Client: The target is a copper-binding protein from Terriglobia.

Target sequence: MRSLVPSLLFLLVASGCQRNPLPQPVKEYRMSGEIVSMDAKSQTATVKHGKIDGWMEAMTMEYPVKDQQEFAKLKVGKKIQAKILVQGMDYWIAAASEDK

Starting binder: ENMPSFSPEEREAFKELLRALLEIMREMAEKSKNPKEAEFLVKMFQENIEEYMDRIDEMSDEELMQFIELVADMAFKFIDWVINN

Here is the predicted structure of the unmutated complex.
Amino acid sequence: MRSLVPSLLFLLVASGCQRNPLPQPVKEYRMSGEIVSMDAKSQTATVKHGKIDGWMEAMTMEYPVKDQQEFAKLKVGKKIQAKILVQGMDYWIAAASEDK
Amino acid sequence: ENMPSFSPEEREAFKELLRALLEIMREMAEKSKNPKEAEFLVKMFQENIEEYMDRIDEMSDEELMQFIELVADMAFKFIDWVINN
Repeated sequence: MRSLVPSLLFLLVASGCQRNPLPQPVKEYRMSGEIVSMDAKSQTATVKHGKIDGWMEAMTMEYPVKDQQEFAKLKVGKKIQAKILVQGMDYWIAAASEDK
Repeated sequence: ENMPSFSPEEREAFKELLRALLEIMREMAEKSKNPKEAEFLVKMFQENIEEYMDRIDEMSDEELMQFIELVADMAFKFIDWVINN
């Protein structure tokens, strides 16, 4: 008699299969905060930001910046307004502008 | 047909696996370098799977396979985040 666990475990291990996961909707949020650090290797910015309505309380959080041109515009110590995109467990800064 | 099929028993086992996975993820978040951020990520994971949990019995085999792949993808992203943060 086959156990149910090996069948499910095999399917979960098949995460290396190249099937597409169930698509998740993309949600958009606005964020205001100050860049406290950046990492060019990972193309990430750590931002101390206020509450992001509908998504996150005020927090200091690391954000990938997928577009290198957007990343290159950012500077540590600057206050920014940003568009955040969220899809499943992915979240990133899609666009940002500096406050003066 | 090349698509796996899922029995009702396998669908129930997957629900139990998801509950166990959440418990493991909560423990990982508590022990992580950045527990507040990690706990927020666990809440994101939970919210993403909750909208599908009631549909597991009704999903086609293909939809369920896609959902399993989504769960695996999200869990690996969480684990990778915890290891690197």

Consultant: Every structure and outcome here is computed, and none is measured in an assay.

Client: Could Glu39Arg/Met65Leu give the binder a tighter hold? Glu39 has no steady target contact, and Met65 grazes the target's Leu11 and Arg19.

Consultant: Yes, a tighter hold is predicted, and this becomes the running best. The binder shifts, but neither new side chain makes a steady contact, so the gain is unexplained.

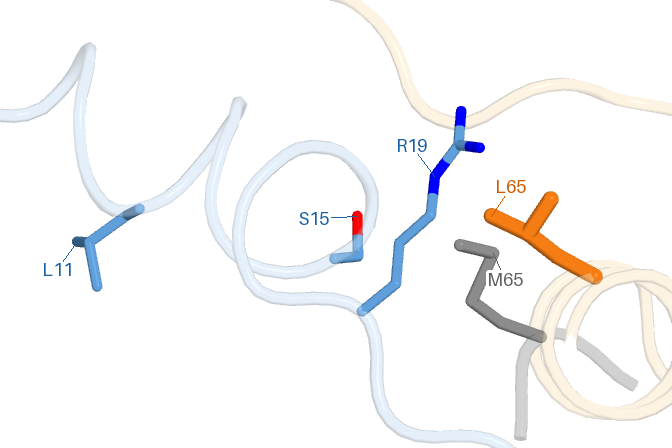
Met65Leu near target Leu11, Ser15 and Arg19, with the old side chain gray, the new one orange and target residues blue. These views use one predicted model apiece and draw its polar contacts as dashes; the text follows the consensus of the predictions, so the two can differ.

Client: Would Lys36Tyr/Met44Phe disrupt binding? Lys36 rests on the target's Met59, and Met44 on its Trp55, Met89 and Tyr91.

Consultant: Yes, severely: no reliable complex is predicted. A rigid ring may not fit where flexible methionine does, though either edit could be responsible.

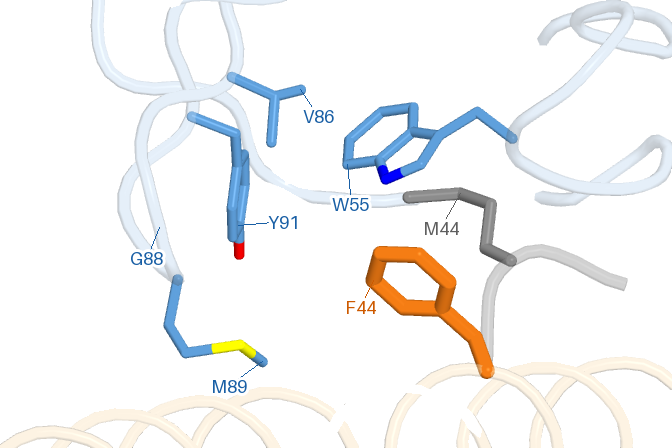
Met44Phe among target Trp55, Met89 and Tyr91.

Client: With Glu37Asn, is binding tightened or loosened? Glu37, in the second helix, lies against the target's Met59 and Met61.

Consultant: Tightened in the prediction, so we keep it. Asn37 retains the Met59 contact and hydrogen-bonds to the target's Thr60 backbone, while binder Lys36 gains a salt bridge to target Glu57. A neutral residue probably suits these methionines better than a charge.

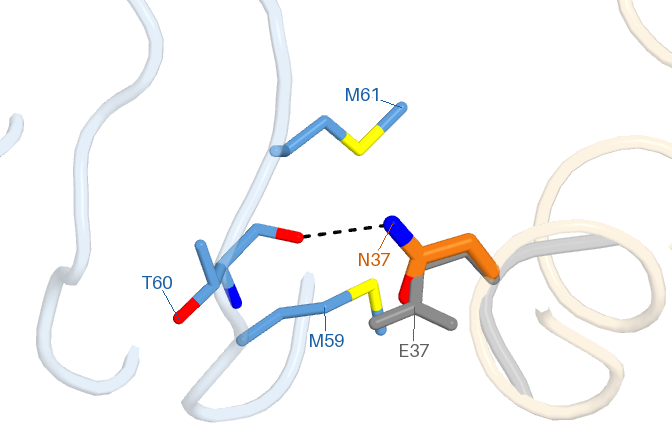
Glu37Asn beside target Met59, Thr60 and Met61.

Client: Is Leu17Tyr/Met44Phe/Phe45Trp/Glu63Phe a gain-of-affinity change? Leu17 touches the target's Leu8, Met44 its Trp55 and Met89, Phe45 its Met89, and Glu63 just reaches its Leu22.

Consultant: No, predicted affinity falls sharply, with no credible pose. Met44Phe appears again, which suggests crowding near the target's Met89 without proving it.

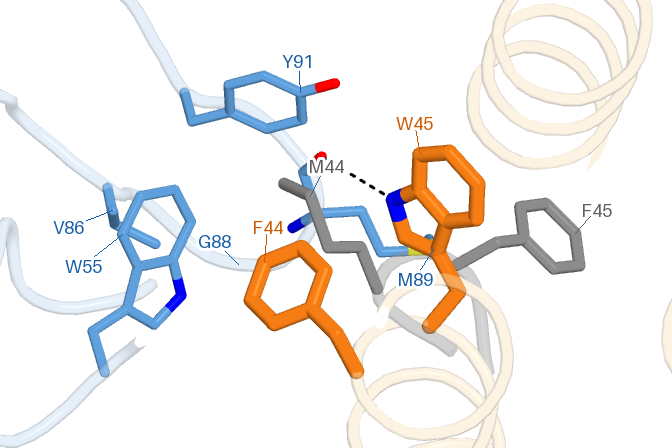
Met44Phe and Phe45Trp near target Trp55, Met89 and Tyr91.

Client: If the running best acquires Asn37Lys/Phe40Pro/Leu41Lys/Leu65Met, which way would binding move? Asn37 contacts the target's Met59 and Thr60, Phe40 its Trp55, Met56 and Met61, and Leu41 its Met89 and Tyr91. Leu65 brushes its Arg19.

Consultant: Far downward, most likely, as no dependable complex is modelled. Proline may distort the helix, and the lysines put charge against a greasy surface.

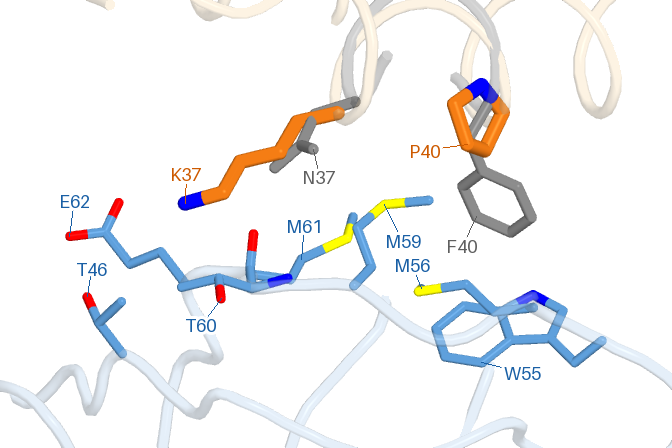
Phe40Pro and Asn37Lys near target Trp55, Met56, Met59 and Met61.

Client: So if I introduce Phe67Leu, where the third helix meets the target's Leu22, does binding go down?

Consultant: Yes, predicted binding drops. Leu67 still reaches Leu22, but binder Gln66 and Glu69 lose hydrogen bonds to that target loop's backbone. The larger ring probably keeps these neighbors in position.

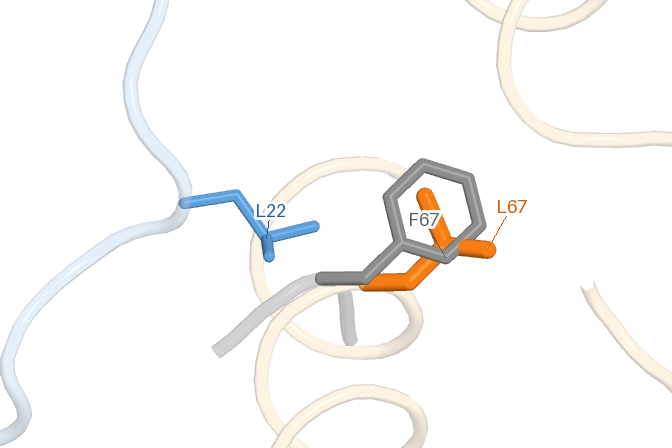
Phe67Leu against target Leu22.

Client: Could Pro4Leu/Gln66Val/Glu69Asp/Lys77Glu tighten the hold? Pro4 has no steady contact. Gln66 hydrogen-bonds to the target's Leu22, Glu69 to its Asn20, and Glu69 and Lys77 form salt bridges with its Arg19 and Asp90, respectively.

Consultant: No, a much looser hold is predicted. Val66 packs against the target's Pro21 and Leu22, but those polar links disappear. Asp69 may be too short, and Glu77 may repel the target's Asp90.

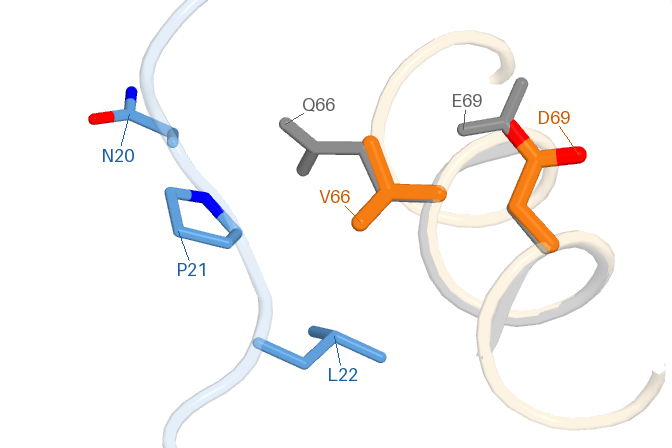
Gln66Val and Glu69Asp by target Asn20, Pro21 and Leu22.

Client: Would Leu17Met/Lys36Tyr/Glu69Val/Lys77Asn disrupt binding? Leu17 touches the target's Leu8, while Lys36, Glu69 and Lys77 pair with its Glu57, Arg19 and Asp90, respectively.

Consultant: Yes, predicted binding suffers badly. Met17, Tyr36 and Val69 still touch the target, but the salt bridges are gone. Packing seemingly cannot replace them here, though no edit is isolated.

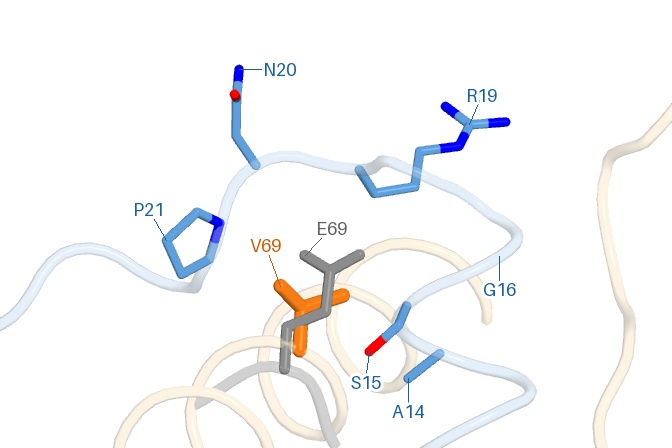
Glu69Val near target Arg19, Asn20 and Pro21.

Client: With Leu65Met alone, is binding tightened or loosened? Leu65 only skims the target's Arg19.

Consultant: Seemingly neither, in the model, so Leu65 stays. Met65 finds no steady partner. This reversal hints that the first round's gain owed more to Arg39.

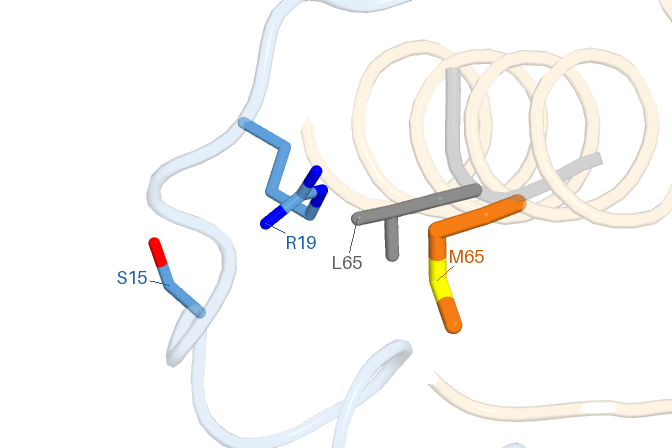
Leu65Met near target Ser15 and Arg19.

Client: Is Leu17Ala a gain-of-affinity substitution? Leu17, in the first helix, leans on the target's Leu8.

Consultant: No, predicted affinity is about unchanged, and we keep Leu17. Alanine loses the contact, which apparently contributes little.

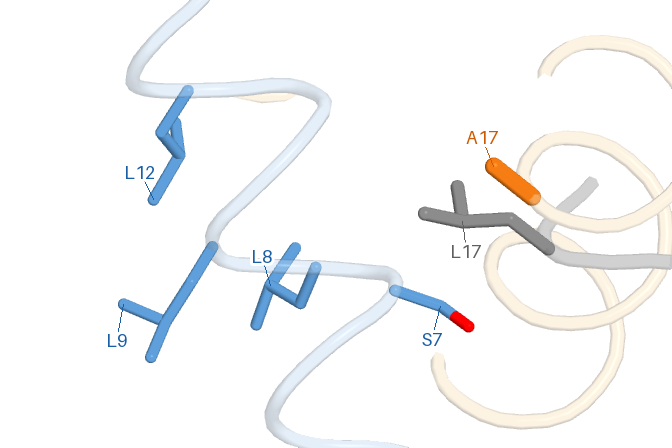
Leu17Ala near target Leu8 and Leu12.

Client: Suppose the running best acquires Phe40Gly, removing the ring that rests on the target's Trp55, Met56 and Met61. Which way does binding move?

Consultant: Upward, the prediction says, and we carry it forward. Gly40 makes no steady contact, but the binder shifts, and its Asn37 now meets the target's Met56 and hydrogen-bonds to the Glu57 backbone. The ring may have obstructed this seating.

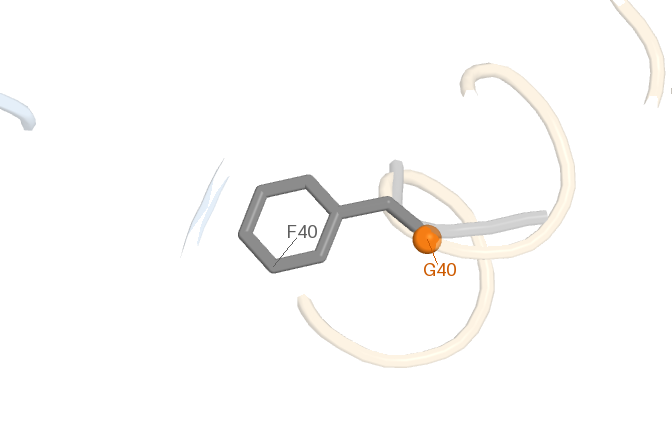
Phe40Gly, with no target residue close enough to draw.

Client: So if I introduce Asn37Phe/Glu51Phe/Glu62Asp/Trp81Met, does binding go down? Asn37 contacts the target's Met56 and Glu57, Glu51 nothing steadily, Glu62 its Arg19 faintly, and Trp81 its Met56, Met59, Met61 and Tyr91.

Consultant: No, predicted binding goes up, giving a new running best. Phe37 takes over those target methionines, while Met81 keeps Tyr91. Phe51 covers the target's Pro25, and Asp62 and Arg39 form salt bridges with its Arg19 and Glu57, respectively. Shrinking residue 81 plausibly makes room for Phe37, but the edits share the credit.

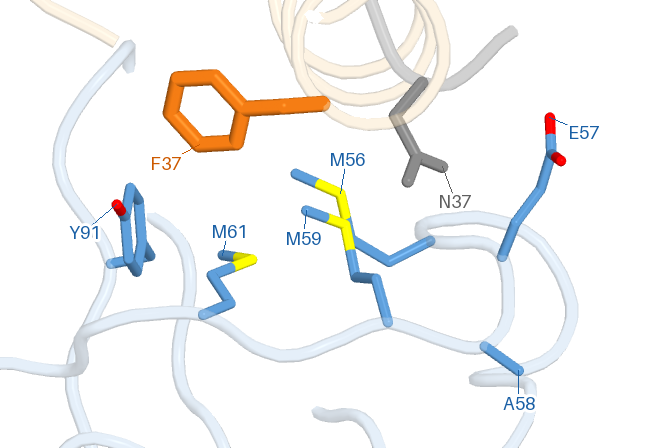
Asn37Phe among target Met56, Met59 and Met61.

Client: Could Glu1Gln tighten the hold? Glu1, at the binder's tip, has no steady contact.

Consultant: No, the predicted hold stays similar, so Glu1 remains. Gln1 merely brushes the target's Cys17, probably too lightly to matter.

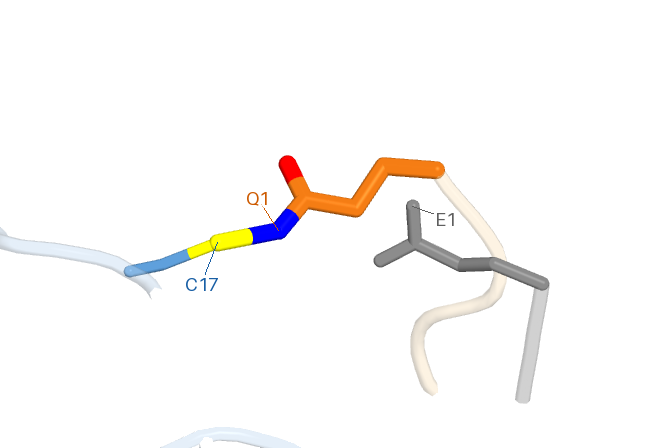
Glu1Gln near target Cys17.

Client: Would Leu41Ala disrupt binding? Leu41 sits against the target's Met89.

Consultant: No, modelled binding looks undisturbed, though we keep leucine. Ala41 hardly reaches Met89, but binder Gly40 gains a backbone hydrogen bond to target Trp55, perhaps compensating.

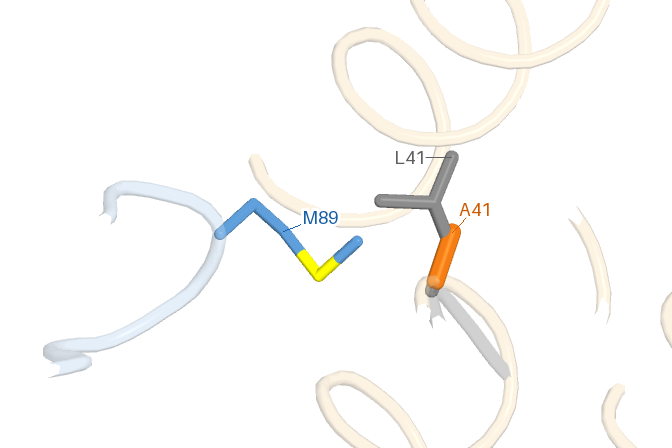
Leu41Ala beside target Met89.

Client: With Glu58Ser/Leu70Ile, is binding tightened or loosened? Glu58 has no steady partner, and Leu70 grazes the target's Gln24.

Consultant: Neither, by the look of the prediction, so the running best stands. Ile70 packs against Gln24, possibly offsetting packing lost by binder Met44, Phe45 and Glu47.

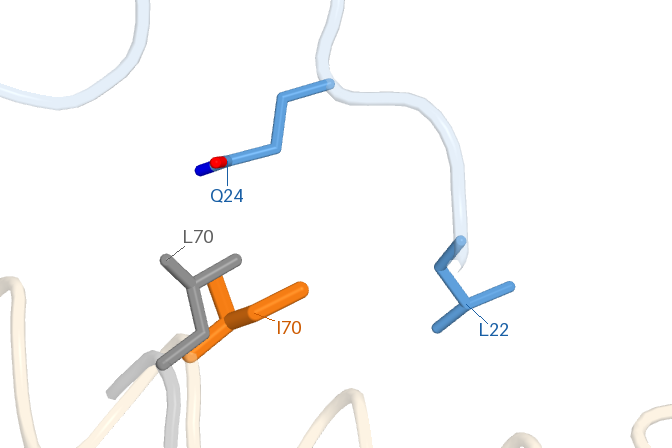
Leu70Ile near target Leu22 and Gln24.

Client: Is Leu70Ile alone, at that same light contact, a gain-of-affinity substitution?

Consultant: No, computed affinity is much the same, and Leu70 stays. Ile70 meets the target's Leu22 and Gln24, while binder Phe45 leaves target Met89. The trade appears even.

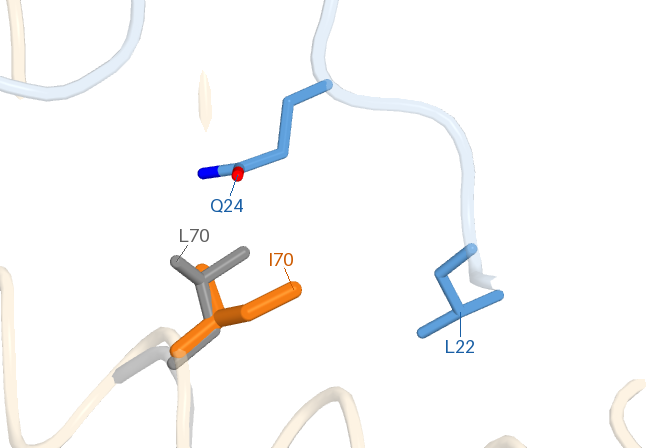
Leu70Ile against target Leu22 and Gln24.

Client: Where would binding move with Asn48Thr? Asn48 hydrogen-bonds to the target's Gly88 backbone.

Consultant: Probably nowhere: the prediction is flat, and Asn48 stays. Thr48 loses that bond, which seems dispensable, perhaps because binder Gly40 gains one to target Trp55.

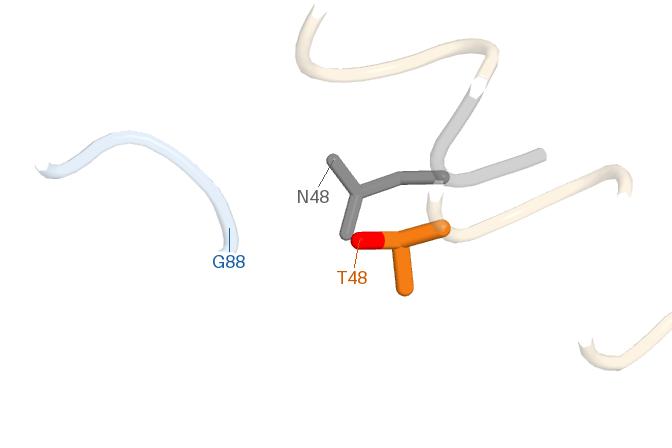
Asn48Thr beside target Gly88.

Client: So if I introduce Lys36Arg/Gly40Pro/Tyr52Glu/Met59Arg in the binder, does binding go down? Lys36 touches the target's Glu57, and Gly40 skims its Trp55 and Met56. Tyr52 packs on its Leu22 and hydrogen-bonds to its Pro23 backbone, and binder Met59 brushes that Leu22.

Consultant: Yes, predicted binding drops. Arg36 takes the salt bridge to target Glu57 from Arg39, Glu52 loses the hydrogen bond, and binder Lys43 leaves target Trp55. Proline may again strain the helix, though it is never tried alone.

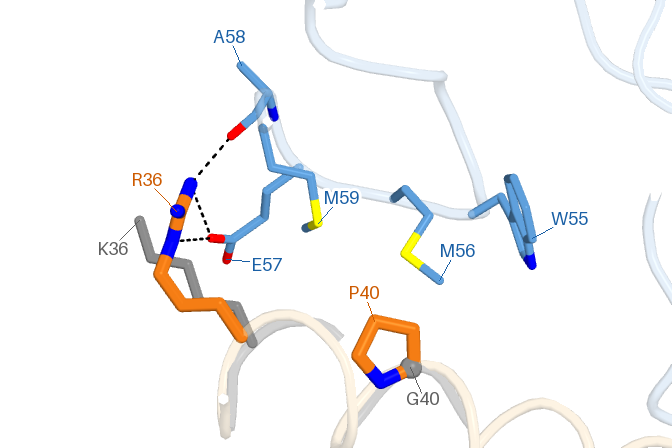
Lys36Arg and Gly40Pro near target Trp55, Met56 and Glu57.

Client: Which design comes out best overall?

Consultant: The one from round twelve, predicted to bind far better than the start, with a confident interface. It carries Glu37Phe/Glu39Arg/Phe40Gly/Glu51Phe/Glu62Asp/Met65Leu/Trp81Met.

Final binder: ENMPSFSPEEREAFKELLRALLEIMREMAEKSKNPKFARGLVKMFQENIEFYMDRIDEMSDDELLQFIELVADMAFKFIDMVINN

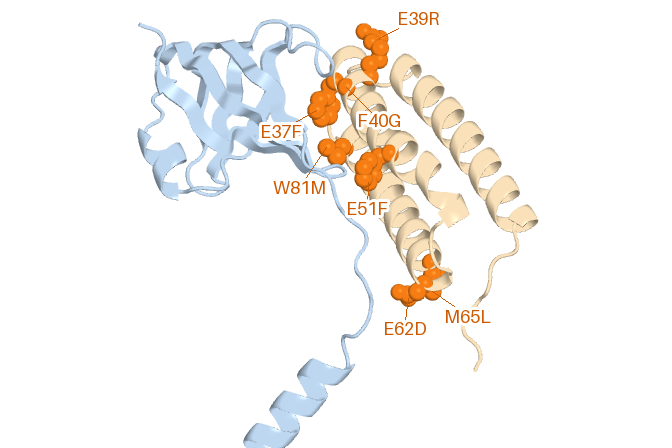
The final complex, target pale blue and binder pale orange, with side chains that differ from the start as orange spheres.

Client: What does this target want from a binder?

Consultant: The predictions favor hydrophobic cover for its methionines and aromatics, supplied by the second and third helices. Binder Phe37 covers the target's Met56, Met59 and Met61, with tiny Gly40 nearby. Flexible Met44 fits among its Trp55, Val86, Met89 and Tyr91, supported by Phe45, Met74, Phe78 and Met81.

Along the target's Arg19 to Pro25 loop, they favor rings at binder positions 51, 52 and 67, with Gln66 bonding to the backbone. Around the edges, opposite charges pair up: binder Arg39 with target Glu57, Glu47 with Lys27, and Asp62 with Arg19. Binder positions 1, 17, 41, 48, 65 and 70 tolerate modest changes.

They argue against leucine at binder position 67 and, from combined edits only, against phenylalanine at 44, proline at 40, lysines facing the methionines, and removing several salt bridges at once.